Researcher: The target is the ribonuclease P protein component from Bacillota.

Target sequence: MKIKSLSKENEFKQVFKVGDVFGNRVLVFYFLKNEKKENRLGIIVSKKVSKKAVVRNKVKRRIKEAYRHNEDSFTKGYDIILIAKESIKDVPFSSLEKSLKHLFYKKNLMRP

Starting binder sequence: SKYAENIERMADNFSRILDYVTRKLNENGVYDSEEIYSIFNKFVRWLLDRGILTFEKSIKDSVIADSFEEFLGEQ

Co-folded model of the target and the binder:
């Protein structure tokens, strides 16, 4: 199953400017209702997390995998940005997955 | 690319703003995550509306501090 992605700067800007935000120890979570039938995902891992690209790419892949595993449980119709926090490097996958689901749960974005 | 750099820059700006806002709110006895993120989001919108926060440049730490003081005085 292929995740739909945010791909344009203006799409990111709109979510940051108009969307809602929440976060926990490992992730910041922006979300904005869209007019589509699907979620669109942007994942950002900045140099603050690591100056090494191989580390940033690994973190990005882990977030994407956690999202893919759970996306059928999430409400559809949102543009979503997930921003990695520094502590994400130090948590096992199960903790990352739990943290991701916690964000969606707290903001009422889990499907019934 | 320029697009990728702008997005990473904005994420860095957000991280530094969030760290500052969290610290100042904690110093004033506010620890609830829902409250902190609500104030953070309002402040980011305030910064964007005024052009203080942009995708094209890094926001200075001194500007974050001065802007937050002004933002709070308006609330």
């Amino acid at each position: 199953m292929k995740i739909k992605s945010l791909s344009k700067e203006n799409e990111f800007k709109q979510v940051f400017k108009v969307g809602d935000v929440f976060g926990n120890r490992v992730l910041v979570f922006y979300f904005l209702k869209n007019e589509k039938k699907e979620n669109r995902l942007g994942i950002i891992v900045s140099k603050k997390v690591s100056k090494k690209a191989v580390v940033r790419n690994k973190v990005k892949r882990r977030i994407k995998e956690a999202y893919r595993h759970n996306e059928d449980s999430f409400t559809k119709g949102y543009d979503i940005i997930l921003i990695a926090k520094e502590s994400i490097k130090d948590v096992p996958f199960s903790s990352l997955e739990k943290s991701l689901k916690h964000l969606f749960y707290k903001k009422n974005l889990m499907r019934p | 690319s320029k697009y990728a750099e702008n997005i990473e820059r904005m994420a860095d700006n957000f991280s530094r703003i969030l760290d500052y806002v969290t610290r100042k709110l904690n110093e004033n006895g506010v620890y609830d995550s829902e409250e902190i993120y609500s104030i953070f989001n309002k402040f980011v919108r305030w910064l964007l509306d005024r052009g203080i926060l942009t995708f094209e440049k890094s926001i200075k730490d001194s500007v974050i501090a001065d802007s937050f003081e002004e933002f709070l005085g308006e609330q």

Modeller: Every structure and effect described here is computed, from a model's assessment of the predicted interface, and none is measured.

Researcher: What does p.Ser33Trp do in the binder's second helix?

Modeller: Predicted affinity is about the same. Binder Ser33 rests against target Phe22, whereas the tryptophan lies against target Asn24, and binder Leu48 loses touch with target Lys17. The bulky ring seems to trade contacts without a net gain. The starting binder remains the parent sequence, the best so far and the one each variant is made from.

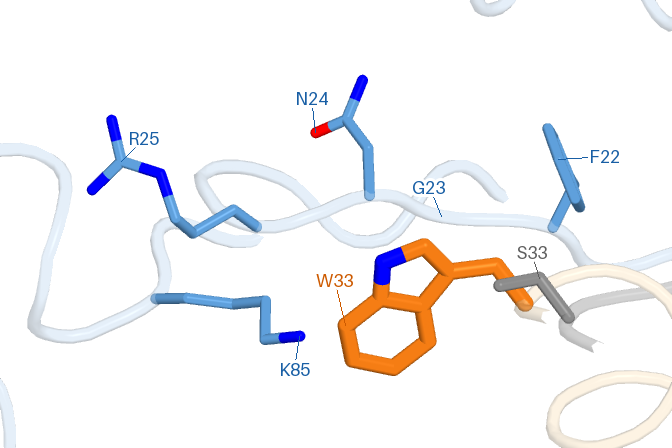
The p.Ser33Trp change, with the old side chain in gray, the new one in orange, and target residues including Phe22 and Asn24 in blue. Only one of the repeated predictions is pictured each time, with dashes for its possible hydrogen bonds; only those that persist from model to model count as bonds in the text.

Researcher: How does p.Phe14Ser/p.Leu18Lys/p.Phe55Leu compare?

Modeller: It comes out far behind in the prediction. In the first helix, binder Phe14 nestles against target Phe16 and Tyr30, while serine offers only a hydrogen bond to Tyr30. Binder Leu18 grazes target Val28, and lysine finds no lasting partner. In the binder's loop, Phe55 covers target Glu9, Phe12, Lys13 and Phe16, but leucine reaches just Lys13 and Lys17. Removing two rings from an aromatic surface probably matters, though the three changes' costs can't be separated.

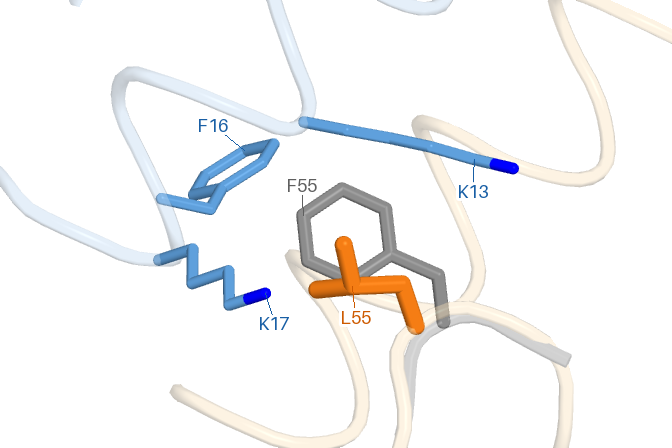
The p.Phe55Leu change beside target Lys13, Phe16 and Lys17, with the old binder overlaid on the new pose.

Researcher: And p.Glu34Asp/p.Tyr37Ser/p.Phe55Trp?

Modeller: Computed binding goes down sharply. In the second helix, binder Asp34 lacks the glutamate's contact with target Phe22 and salt bridge to Lys107. Binder Tyr37 spans target Val21, Phe22 and Gly23, of which serine keeps only Phe22. Binder Ser15 and Asp19 also let go of target Lys48. The tryptophan retains Phe55's partners and adds a hydrogen bond to target Glu9, so the damage may lie outside the loop.

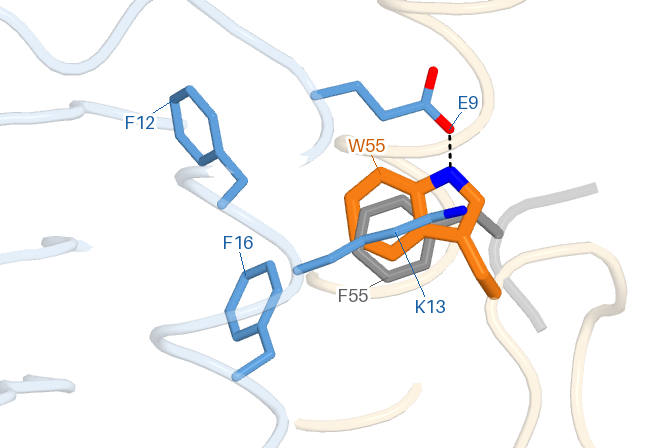
The p.Phe55Trp change among target Glu9, Phe12, Lys13 and Phe16.

Researcher: What about p.Asn6Tyr/p.Arg45Tyr, one change in each of those helices?

Modeller: That pair is expected to hurt. Binder Asn6 hydrogen-bonds to target Glu9, while tyrosine just leans on it. Binder Arg45 forms a salt bridge with target Asp20 and hydrogen bonds to the backbone of Lys17, Val18 and Gly19. Tyr45 keeps the last two bonds and rests against Lys17. Binder Tyr3 also loses its hydrogen bond to the backbone of target Ser7. Which loss matters is unclear.

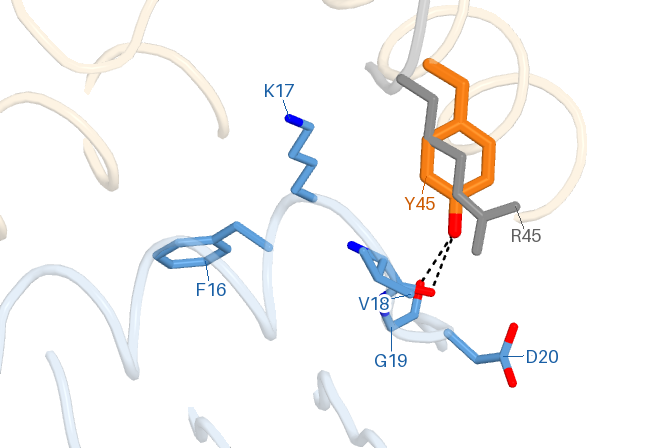
The p.Arg45Tyr change along target residues Phe16 to Asp20.

Researcher: How does p.Met10Arg/p.Ala11Ser fare in the first helix?

Modeller: It is expected to be a much weaker binder. Binder Met10 sits against target Phe16. Arginine keeps that contact and gains a salt bridge to target Glu9, but brings its positive charge up against target Lys13. Binder Ser11 touches target Ile44, as alanine does. Repulsion and the cost of taking polar groups out of water could both contribute.

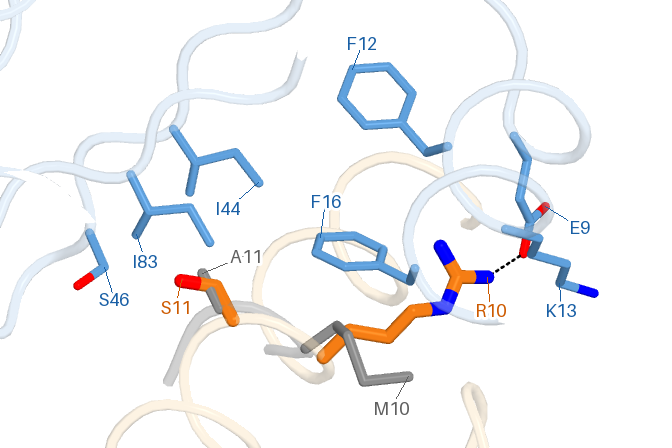
The p.Met10Arg/p.Ala11Ser changes with target Glu9, Lys13, Phe16 and Ile44.

Researcher: What happens with p.Tyr3Phe/p.Leu48Ile?

Modeller: Computed binding holds roughly steady. Without its hydroxyl, binder residue 3 gives up the hydrogen bond to target Ser7, but the ring still lies along Ser7, Lys8 and Glu9 and now meets Phe12. Binder Ile48 takes over leucine's contact with target Lys17. Both changes are conservative, and neither is carried forward here.

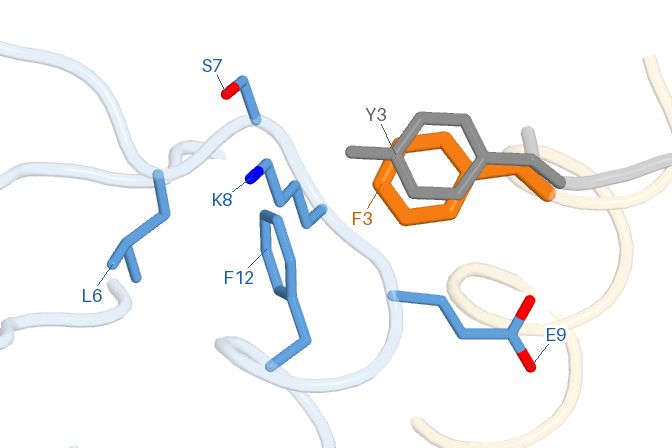
The p.Tyr3Phe change near target Ser7, Lys8, Glu9 and Phe12.

Researcher: And p.Glu8Asp, in the first helix?

Modeller: It comes out about level in the prediction. Binder Glu8 only skims the target loop at Val45, Ser46 and Lys47, and aspartate similarly brushes Ile44 and Val45. With the charge preserved and so little contact, there is apparently little to lose. The parent sequence keeps glutamate.

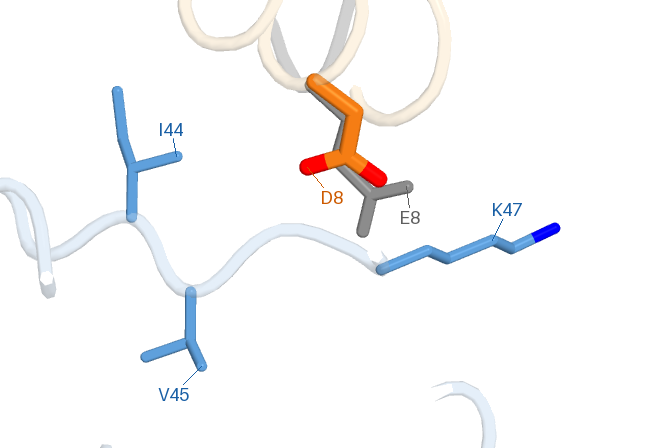
The p.Glu8Asp change beside target Ile44, Val45 and Lys47.

Researcher: What does p.Tyr37Phe do?

Modeller: Predicted affinity is essentially unchanged, and tyrosine stays. Either ring at this binder position covers the target strand at Val21, Phe22 and Gly23. Since only the hydroxyl is removed, the comparison suggests that this group contributes little here.

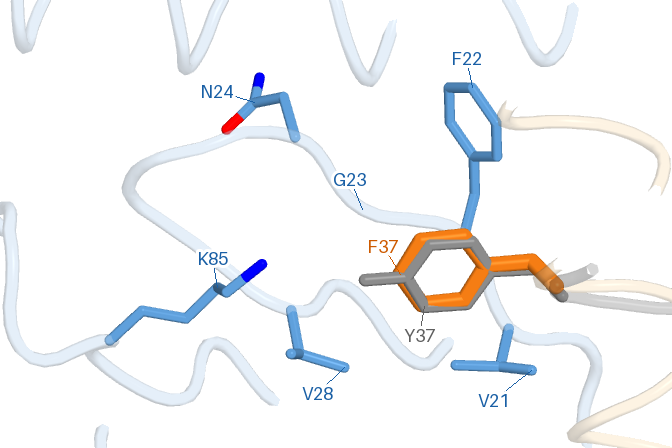
The p.Tyr37Phe change over target Val21, Phe22 and Gly23.

Researcher: How about p.Ile7Ser/p.Tyr37Thr?

Modeller: Predicted affinity is far lower. Binder Ile7 fits against target Phe12 and Ile44, and serine holds neither. Binder Thr37 still meets target Val21 and Phe22 but misses Gly23. Hydrogen bonds from binder Tyr3, Ser15 and Arg45 to target Ser7, Lys48 and Val18, respectively, also disappear. Small polar replacements in both helices seem to loosen the wider interface, though neither change is tested alone.

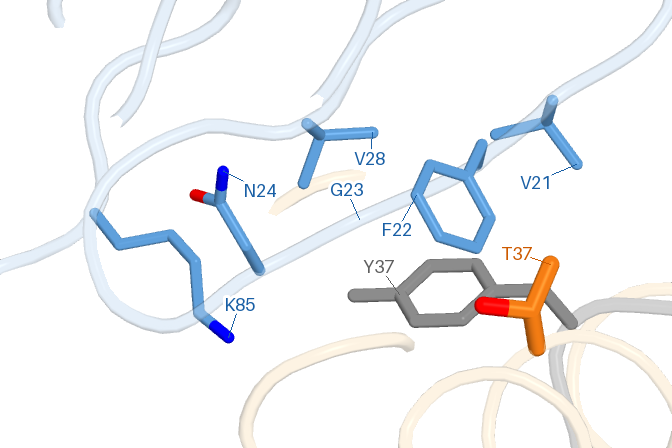
The p.Tyr37Thr change with target Val21, Phe22 and Gly23.

Researcher: What is the effect of p.Phe55Gln?

Modeller: Computed binding goes down. Glutamine in the binder's loop stays against target Glu9 and Lys13 and even hydrogen-bonds to Glu9, but it loses Phe12 and Phe16. This single change suggests that a polar contact cannot replace a ring fitted against those two target phenylalanines.

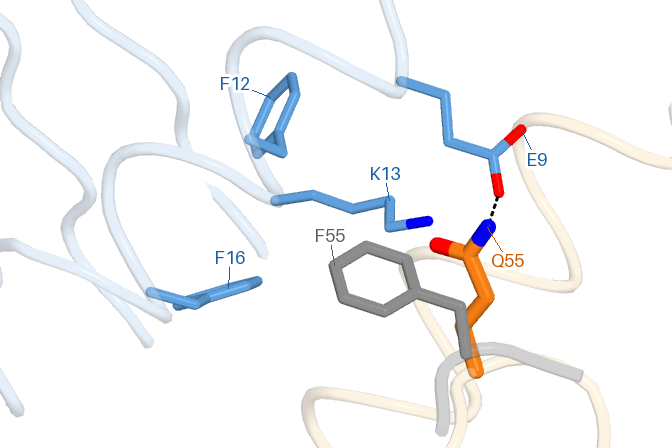
The p.Phe55Gln change among target Glu9, Phe12, Lys13 and Phe16.

Researcher: And p.Asn6Glu/p.Phe55Leu?

Modeller: This variant is expected to be a weaker binder. Binder Glu6 gains a salt bridge to target Lys13, but replaces the hydrogen bond to target Glu9 with a meeting of negative charges. Binder Leu55 keeps only Lys13, and binder Leu48 parts from target Lys17. Leucine again misses the target's aromatic pair, so being hydrophobic may not suffice there. The parent sequence is still the starting binder.

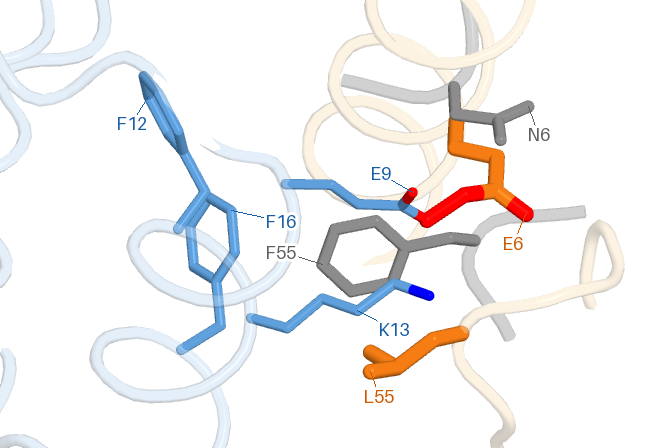
The p.Asn6Glu/p.Phe55Leu changes near target Glu9, Phe12, Lys13 and Phe16.

Researcher: How does p.Glu34Asp/p.Arg45Lys compare?

Modeller: It comes out ahead in the prediction and becomes the parent sequence. Binder Asp34 forms a salt bridge with target Lys106, where glutamate pairs with Lys107. Binder Lys45 rests on target Val18 and keeps a hydrogen bond to the Gly19 backbone, without arginine's salt bridge to Asp20. That bridge therefore looks dispensable. Both charges are preserved, and the contacts don't clearly explain the gain or assign it to either change.

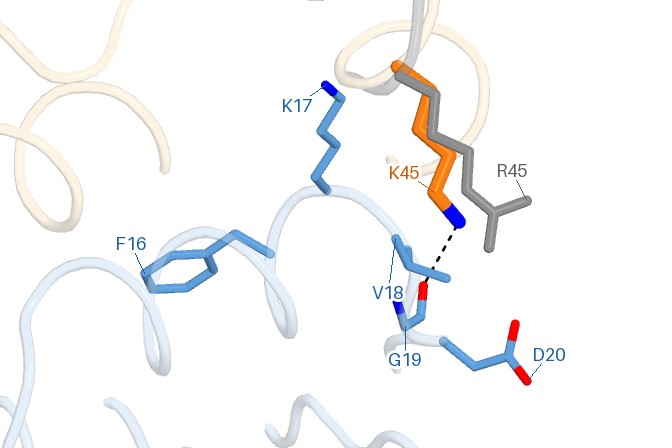
The p.Arg45Lys change beside target Val18, Gly19 and Asp20.

Researcher: What about p.Ser15Leu, in the first helix?

Modeller: It is expected to help, and it is carried forward. Binder Ser15 hydrogen-bonds to target Lys48, whereas leucine lies against both Lys48 and Ile83. Binder Phe55 also picks up target Lys17. A lysine has a long hydrocarbon stem, so together with Ile83 it plausibly offers a nonpolar patch worth more than the serine's hydrogen bond.

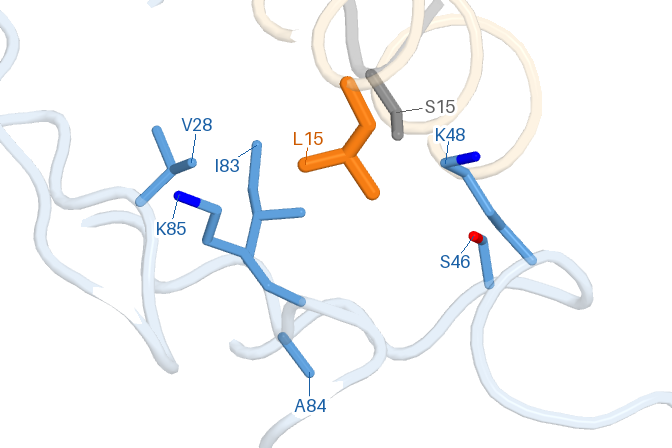
The p.Ser15Leu change with target Lys48, Ile83 and their neighbours.

Researcher: And p.Leu15Lys at the same position?

Modeller: Predicted affinity is lower, so leucine stays. The binder's lysine makes no stable contact, leaving target Lys48 and Ile83, and binder Phe55 loses target Lys17. A new salt bridge from binder Asp12 to target Lys48 doesn't compensate. This supports the idea that position 15 needs nonpolar bulk more than length.

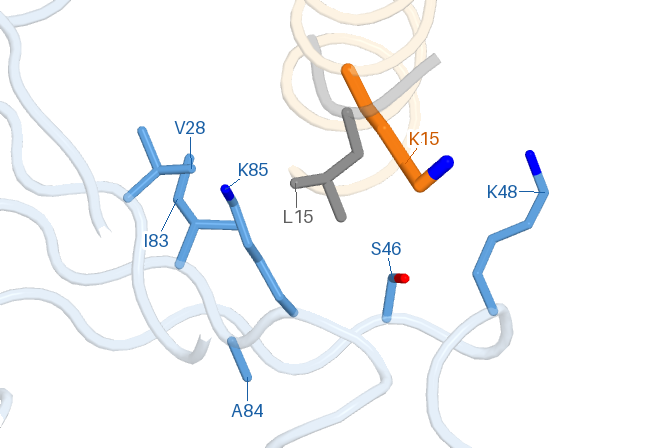
The p.Leu15Lys change near target Val28, Lys48 and Ile83.

Researcher: What does p.Tyr3Glu do?

Modeller: It is expected to make little difference and isn't kept. In the current parent sequence, Tyr3, near the start of the first helix, has no persistent contact with the target. Glutamate settles against target Glu9 despite their like charges, and binder Asn6 also gains packing there. The added contact and the repulsion may roughly cancel.

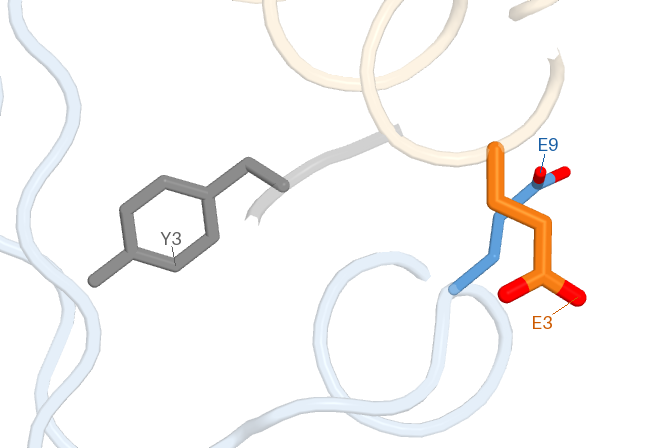
The p.Tyr3Glu change beside target Glu9, with the old binder overlaid on the new pose.

Researcher: How does p.Tyr3Phe/p.Ala11Gly/p.Ser33Ala fare?

Modeller: Computed binding goes up, and all three changes enter the parent sequence. Binder Phe3 lies along target Ser7, Lys8, Glu9 and Phe12, where tyrosine is disengaged. Binder Gly11 only grazes target Ile44 and Ile83, which alanine contacts more fully, and Ala33 keeps serine's contact with target Phe22.

Elsewhere, binder Glu8 gains a salt bridge to target Arg56, and binder Phe14 and Arg16 reach target Ile83 and Lys48, respectively. A few contacts go, including binder Lys45's hydrogen bond to the target Val18 backbone. Glycine might let the first helix settle differently, but no change is isolated, and p.Tyr3Phe also appears in an earlier neutral pair.

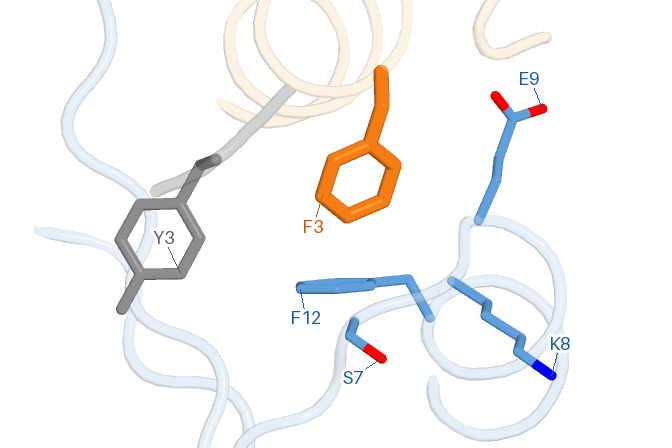
The p.Tyr3Phe change with target Ser7, Lys8, Glu9 and Phe12, with the old binder overlaid on the new pose.

Researcher: What about p.Phe3Ile/p.Glu8Arg/p.Asp12Asn?

Modeller: Predicted affinity stays about where it is, and the parent sequence stands. Binder Ile3 only brushes target Ser7 and Glu9. Binder Arg8 gives up glutamate's contacts with target Ser46 and Lys47 and faces Arg56 with a like charge. Binder Asn12, like aspartate, hardly reaches the target, and Asp34 loses target Phe22. The contacts don't explain why these losses cost so little.

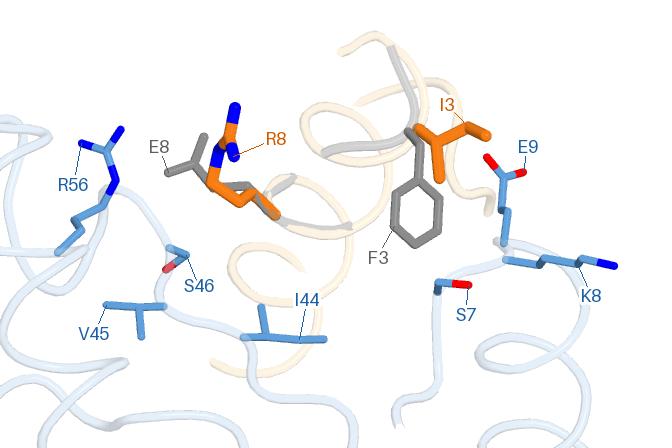
The p.Phe3Ile/p.Glu8Arg changes near target Ser7, Glu9, Ser46 and Arg56.

Researcher: Which sequence is best overall?

Modeller: The one carrying p.Tyr3Phe/p.Ala11Gly/p.Ser15Leu/p.Ser33Ala/p.Glu34Asp/p.Arg45Lys. It comes out far ahead of the starting binder in the prediction, and its interface is modelled with confidence.

Final sequence: SKFAENIERMGDNFLRILDYVTRKLNENGVYDADEIYSIFNKFVKWLLDRGILTFEKSIKDSVIADSFEEFLGEQ

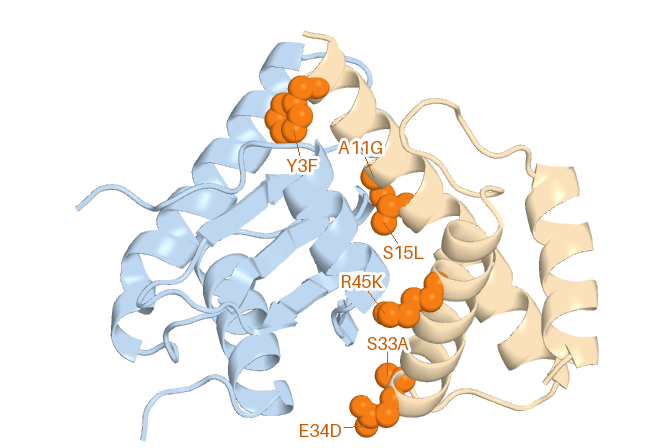
The whole final complex, with the target in pale blue, the binder in pale orange and side chains that differ from the start as orange spheres.

Researcher: What does this target want from a binder?

Modeller: The predictions favor nonpolar coverage of target Phe12, Phe16, Tyr30, Ile44 and Ile83, supplied by binder Ile7, Met10, Phe14, Leu15 and Phe55. Single changes support leucine at 15 and phenylalanine at 55, while the evidence for the others comes from combined changes. At binder position 37, either tyrosine or phenylalanine suits the target strand from Val21 to Gly23.

Around that core, the predictions favor binder Asp34 and Lys45 as a pair, facing target Lys106 and the Gly19 backbone, and binder Phe3, Gly11 and Ala33 as a group. Binder positions 3, 8 and 33 appear to tolerate quite different side chains.

They argue against replacing the binder's core with small polar or charged residues. A new hydrogen bond or salt bridge repeatedly fails to rescue computed binding when that nonpolar packing is lost.